# Editing a nanobody against a PIN domain protein

Let us begin with the surface our nanobody covered: a mostly helical patch of a PIN domain-containing protein from Acidobacteriota, where hydrophobic side chains lay among lysines and arginines. Every verdict on binding here was a prediction, and the structures too were computed rather than measured.

The target: MRTLAFWDTSALVPLCVRQGATPRAIALHKIHDAAVWWAAPVEIASALARLVRMKQLDSSDWSKARKLAKRLADSWSVIQPSNALRAKATQLVERYDLRAADSFQLAAALEWCEDAPQGRVFLTTDRKLREAALLSGFDAKPL

The starting nanobody: EVQLVESGGGLVQAGGSLRLSCVASGIDDFSYVTAWYRQPPGNERDWVATIYFDIIDYADSVKGRFTVSRDNAKNTLYLQMNSLEPEDTATYYCWDLLDNIWGQGTLVTVSS

The predicted pose of the binder on its target:
Amino acid sequence: MRTLAFWDTSALVPLCVRQGATPRAIALHKIHDAAVWWAAPVEIASALARLVRMKQLDSSDWSKARKLAKRLADSWSVIQPSNALRAKATQLVERYDLRAADSFQLAAALEWCEDAPQGRVFLTTDRKLREAALLSGFDAKPL
Amino acid sequence: EVQLVESGGGLVQAGGSLRLSCVASGIDDFSYVTAWYRQPPGNERDWVATIYFDIIDYADSVKGRFTVSRDNAKNTLYLQMNSLEPEDTATYYCWDLLDNIWGQGTLVTVSS
Repeated sequence: MRTLAFWDTSALVPLCVRQGATPRAIALHKIHDAAVWWAAPVEIASALARLVRMKQLDSSDWSKARKLAKRLADSWSVIQPSNALRAKATQLVERYDLRAADSFQLAAALEWCEDAPQGRVFLTTDRKLREAALLSGFDAKPL
Repeated sequence: EVQLVESGGGLVQAGGSLRLSCVASGIDDFSYVTAWYRQPPGNERDWVATIYFDIIDYADSVKGRFTVSRDNAKNTLYLQMNSLEPEDTATYYCWDLLDNIWGQGTLVTVSS
């Protein structure tokens, strides 16, 4: 039986573009449906554009990655922004010395689990964000 | 609605070969990420191989004997199984990442 997990944007990108984390991300997608932060589509688009600028993704693969990201998104549970979520993100930036984007990811995950993270899975390739998720009480699996 | 249908299973002697097919129906295109799994009698489903992007990964137990290919024009995933052993006896399933669906399976029995 599949369970819902929170997927940070860095865990979603390997499903759209071949990266070192791709095999692990595929395995986790088999058993975990995705709860994602509202901004995840923009963050994926940003990551893809950066790969193109760095000449690590050509225009054909870019087009394929965008179509794949849209198709994956059909199944996402999207956590919506709110003033309470933003306030939580502000506290997390300060508490864990996170970048703003990462604090929104963790704040969205805490909103998703209604501040009861025990037994709830958090997926990211970012070491600092993963440590913050562990300290918050999530099951933060390595990717 | 998307469905996966496996075929090509049957009874074969050890050392023999079989080719399995997995046809996707109900859609115009097939997933970029697909896999073969197998379930030996009385056991859990085991991973066999995954095709993703331009890479195919195989379980160690089948490397060199099994080959995966995909025909995107026909929405079909193939598993070519050579040098079959009795331990390869299982129901074989295909899985698609985008729709997260399984086929009904096709039985392969390898006699000694």

Numbering ran sequentially along each chain, without an antibody scheme. A script chose the edits, always on the binder and always from the best design so far.

## 1. Position 52

We started in CDR2, with Y to W at position 52. The tyrosine had rested against target T22, P23 and I26. The predicted call was enhanced binding, and we kept the edit.

The tryptophan touched target L15, I26, H29 and L72 and hydrogen-bonded to the L15 backbone, its larger ring probably bridging the hydrophobic patch more fully. The pose also shifted. Binder D29 and Y32 gained contacts around target K64 and D61, while binder V33, Y37 and I55 lost earlier ones.

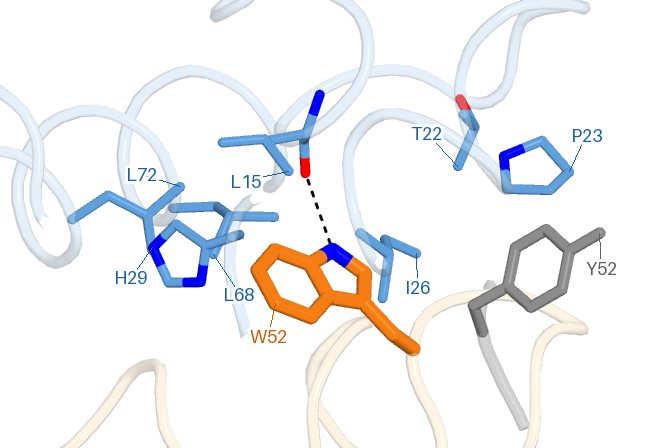
Y to W at position 52 near target L15, I26, H29 and L72, with the old side chain gray, the new one orange and target residues blue. Dashes in these pictures mark polar contacts in a single prediction; the description keeps to bonds found in a majority of the models.

## 2. Positions 32 and 53

Next came Y to W at position 32, in CDR1, and F to L at position 53, in CDR2. The tyrosine had hydrogen-bonded to target D61 and touched K64 and L68; the phenylalanine had covered target L15 through R18, plus T22. Per the model, the pair probably lowered affinity.

W32 lacked the D61 hydrogen bonds. L53 gained a backbone hydrogen bond to target R18 but let go of L15 and C16, and binder D54 lost its salt bridge to R18. Either edit could have been responsible.

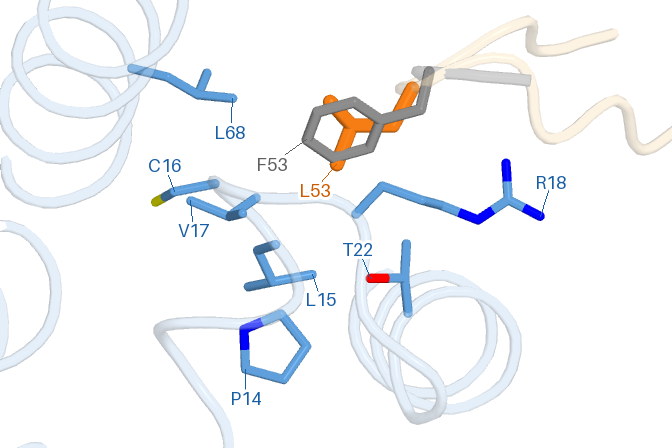
F to L at position 53, beside target L15 through R18 and T22.

## 3. Position 52

Then came W to P at position 52, replacing the ring that spanned target L15, I26, H29 and L72. The computed verdict was far worse.

The model could not place this binder reliably. Proline has neither tryptophan's reach nor its hydrogen-bond donor, and it may also have distorted the loop.

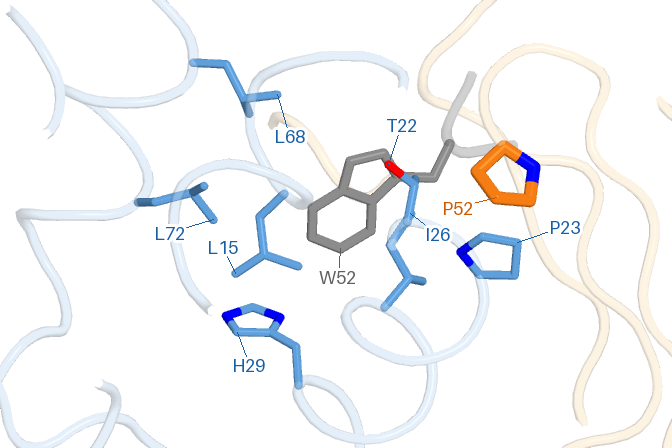
W to P at position 52, with target L15, I26, H29 and L72.

## 4. Positions 32, 55 and 97

This design combined Y to W at position 32, I to K at position 55 and L to V at position 97. Y32 had bonded to target D61, I55 in CDR2 had touched P23 and I26, and L97 in CDR3 had met L68 and R71. Predicted binding was far below that of the best design so far.

No trustworthy pose emerged. Burying lysine's charge against hydrophobic residues could have been costly, but we could not separate the edits.

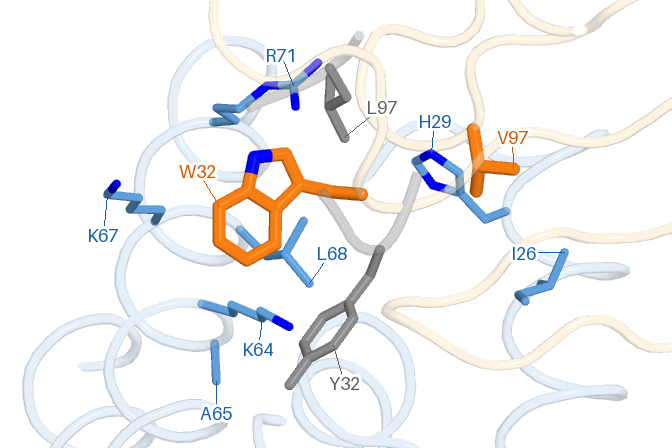
Y to W at position 32 and L to V at position 97, near target K64, L68 and R71.

## 5. Position 100

In CDR3, N to D at position 100 replaced a hydrogen-bonding partner of target R71. The variant was predicted to preserve affinity, and we kept the asparagine.

The aspartate formed a salt bridge with R71, perhaps just trading one polar contact for a comparable one.

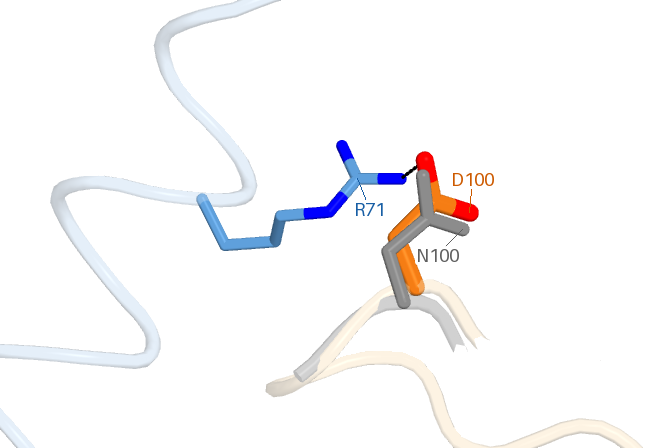
N to D at position 100, beside target R71.

## 6. Position 54

We looked next at D to Y at position 54, in CDR2, where the aspartate had paired with target R18. The prediction was sharply reduced binding.

The placement became uncertain. This lone edit suggested that the acid mattered opposite R18, although tyrosine's bulk might also have interfered.

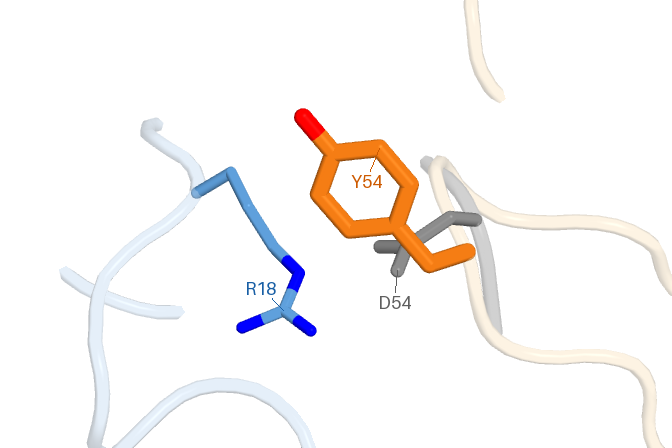
D to Y at position 54 near target R18, laid onto the earlier design's pose.

## 7. Positions 30 and 97

Here we had F to L at position 30, in CDR1, and L to M at position 97. F30 had only grazed target K64; L97 had touched L68 and R71. According to the model, affinity probably rose, so both edits went forward.

L30 made no lasting contact. M97 kept a backbone hydrogen bond to target R71 and lay against L68 and L72, while binder D99 gained a salt bridge to K67. Flexible methionine may have fitted the leucines better, though neither edit was tested alone.

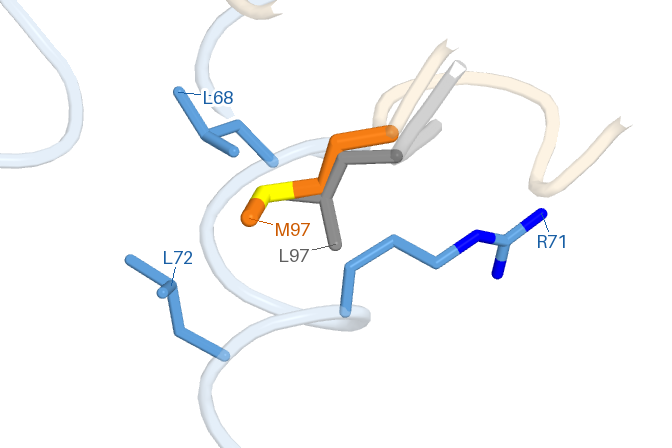
L to M at position 97, with target L68, R71 and L72.

## 8. Positions 53, 57 and 99

This design carried F to N at position 53, D to Y at position 57 and D to L at position 99. F53 had covered target L15 through R18; D57, in CDR2, had paired with K30, and D99 with K67. The computed call was much worse.

There was no dependable pose to inspect. Removing an aromatic ring and both acids together plausibly stripped away too much.

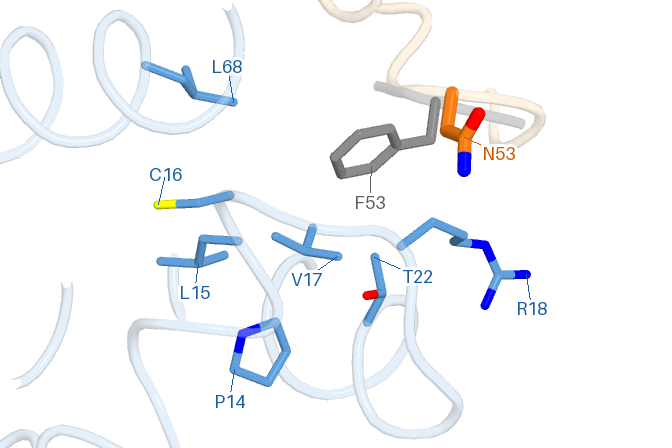
F to N at position 53 near target L15 through R18, laid onto the earlier design's pose.

## 9. Positions 28, 32 and 98

Now take D to T at position 28, Y to W at position 32 and L to V at position 98. D28, in CDR1, had brushed target K67, Y32 had hydrogen-bonded to D61, and L98, in CDR3, had touched K64, K67 and L68. Modelled binding exceeded that of the best design so far, and we kept all three.

T28 had no consistent partner. W32 lay against target D61, K64 and A65, V98 retained K67 and L68, and binder M97 lost L68. Perhaps the smaller valine made room for the larger ring, which could explain why W32 had not helped in designs 2 and 4, though their other edits might equally have done so.

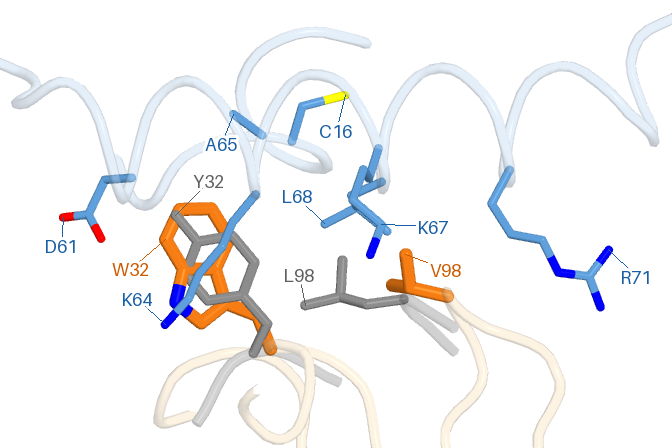
Y to W at position 32 and L to V at position 98, near target D61, K64, A65, K67 and L68.

## 10. Positions 53 and 57

We turned to F to Y at position 53 and D to Y at position 57. F53 had reached target L15 through R18, T22 and L68, and D57 had paired with K30. The model marked this variant as affinity-lowering.

Y53 hydrogen-bonded to the backbone of target C16 and V17 but lost L15, T22 and L68. Y57 touched I26 and K30 without a salt bridge. The new contacts apparently did not repay those lost.

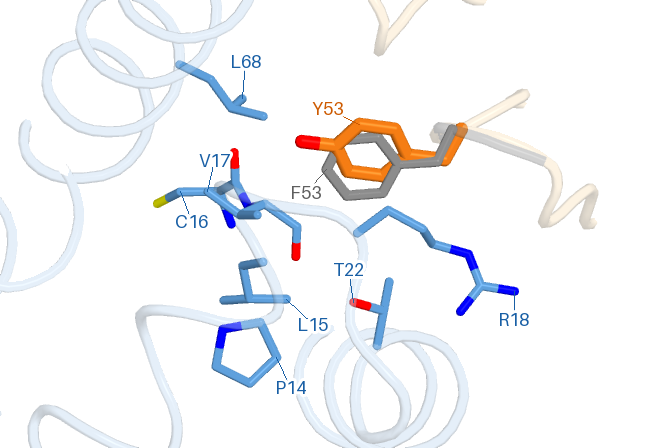
F to Y at position 53, with target L15 through R18, T22 and L68.

## 11. Position 52

Consider W to V at position 52, where the ring had touched target L15, I26, H29 and L72. The predicted call was a steep drop in binding.

Valine reached only I26 and lost the hydrogen bond to L15. Being hydrophobic was apparently not enough without tryptophan's size and donor.

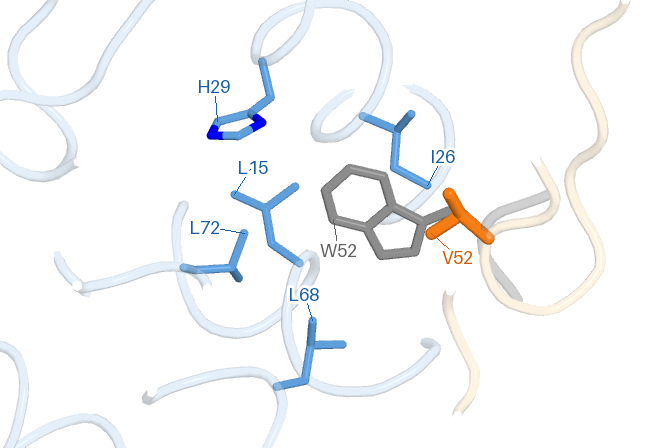
W to V at position 52, among target L15, I26, H29 and L72.

## 12. Position 100

With N to S at position 100, we changed a residue resting on target R71. Per the model, affinity probably did not move, and asparagine stayed.

Serine hydrogen-bonded to R71. As in design 5, this position seemed to tolerate small polar side chains.

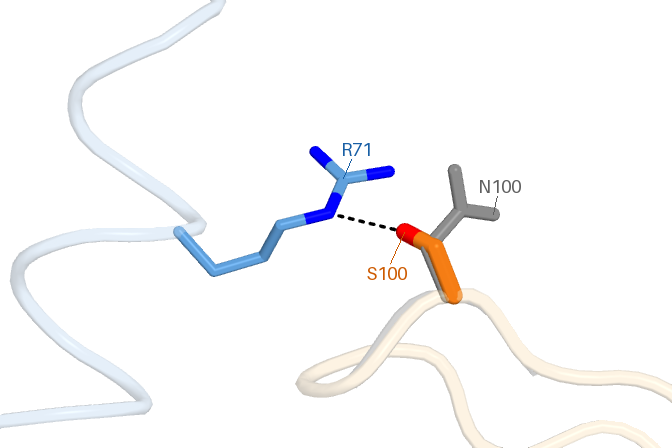
N to S at position 100, beside target R71.

## 13. Positions 57 and 98

Next were D to E at position 57 and V to L at position 98. D57 had paired with target K30, and V98 had touched K67 and L68. The computed verdict was worse.

E57 kept the salt bridge, and L98 added target K64 and a backbone hydrogen bond to R71. Binder M97 lost its own bond to R71 but gained L68 and L72. These contacts did not explain the decline.

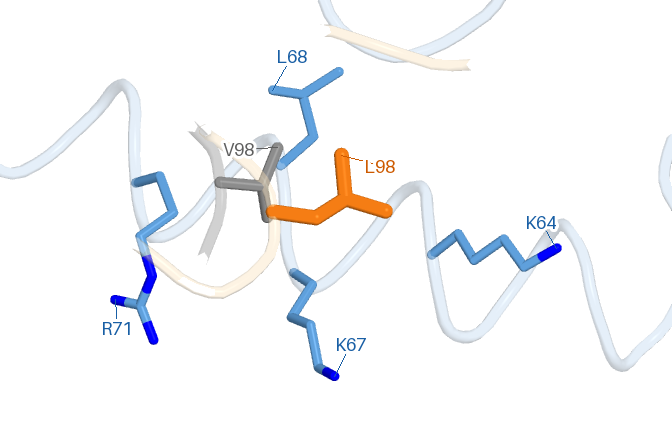
V to L at position 98, with target K64, K67, L68 and R71.

## 14. Positions 29 and 53

This design paired D to P at position 29, in CDR1, with F to Y at position 53. D29 had formed a salt bridge with target K64, and F53 had stretched from the R18 loop to L68. Binding was predicted to be far weaker than for the best design so far.

P29 scarcely reached K64. Y53 hydrogen-bonded to the backbone of target L15, C16 and V17 but lost L68. The missing charge, proline's rigidity and the added hydroxyl could each have contributed.

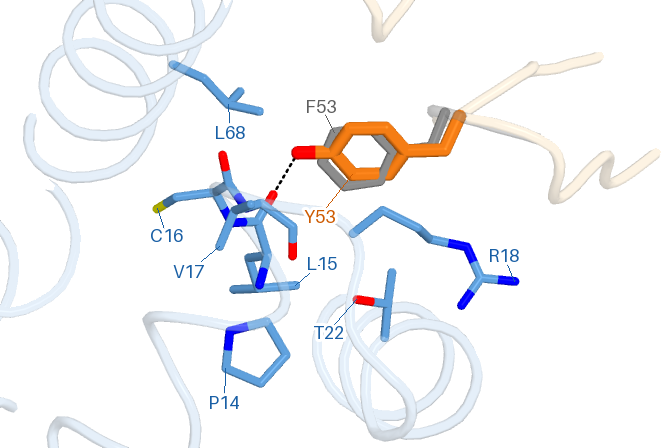
F to Y at position 53, near target L15, C16, V17 and L68.

## 15. Positions 53, 98 and 99

Here the edits were F to Y at position 53, V to T at position 98 and D to S at position 99. F53 and V98 had both touched target L68, and D99 had paired with K67. The variant was classed as strongly affinity-lowering in the prediction.

Y53 again bonded to the target backbone, but neither it nor T98 touched L68, and S99 found no stable partner. Losing hydrophobic cover along with a salt bridge probably hurt.

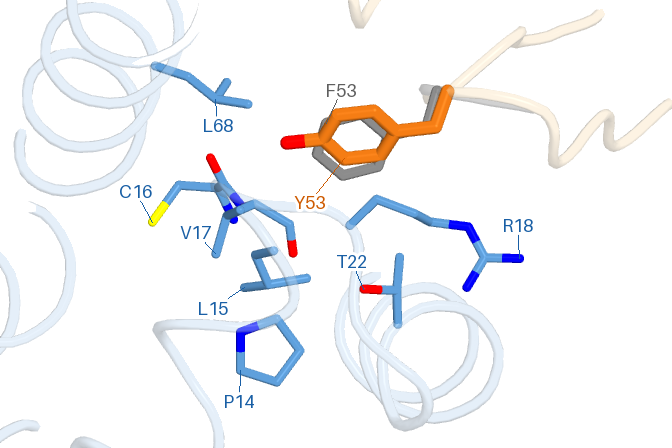
F to Y at position 53, beside target C16, V17, R18 and L68.

## 16. Positions 29, 32 and 53

We looked at D to Q at position 29, W to H at position 32 and F to W at position 53. D29 had paired with target K64, W32 had covered D61, K64 and A65, and F53 had spanned the R18 loop and L68. The model called binding greatly reduced.

Q29 made no regular contact, H32 only skimmed K64 and L68, and W53 kept the loop but lost L68. Binder K63 also came near the like charge of target K30. The loosened CDR1 was a plausible cause, though not an isolated one.

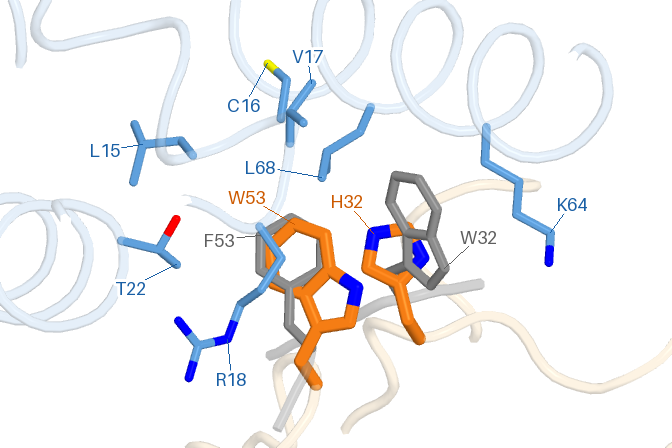
F to W at position 53 and W to H at position 32, with target L15 through R18, K64 and L68.

## What the predictions favored

The best overall was design 9, which also carried the edits of designs 1 and 7. Its interface was confidently modelled, and its predicted binding was far better than at the start.

Its sequence: EVQLVESGGGLVQAGGSLRLSCVASGITDLSWVTAWYRQPPGNERDWVATIWFDIIDYADSVKGRFTVSRDNAKNTLYLQMNSLEPEDTATYYCWDMVDNIWGQGTLVTVSS

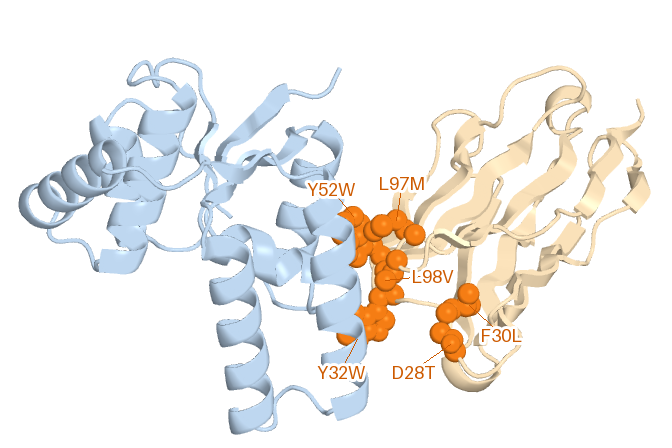
The whole final complex, with the target pale blue, the binder pale orange and side chains that differ from the start as orange spheres.

So what did this target want? The predictions favored an aromatic core, with binder W52 spanning target L15, I26, H29 and L72, and F53 between the R18 loop and L68. Binder V33, I55 and V98 supplied hydrophobic cover nearby. W32, M97 and V98 were favored in combination, without individual proof.

Around that core, the predictions favored acids facing the target's positive charges: binder D29 with K64, D54 with R18, D57 with K30 and D99 with K67. Only D54 was tested alone. Position 100 accepted N, D or S.

The things to avoid, by these predictions, were a small side chain at 52 and the loss of those acids. Every design replacing F53 also fell back, always alongside other edits, even when it gained hydrogen bonds.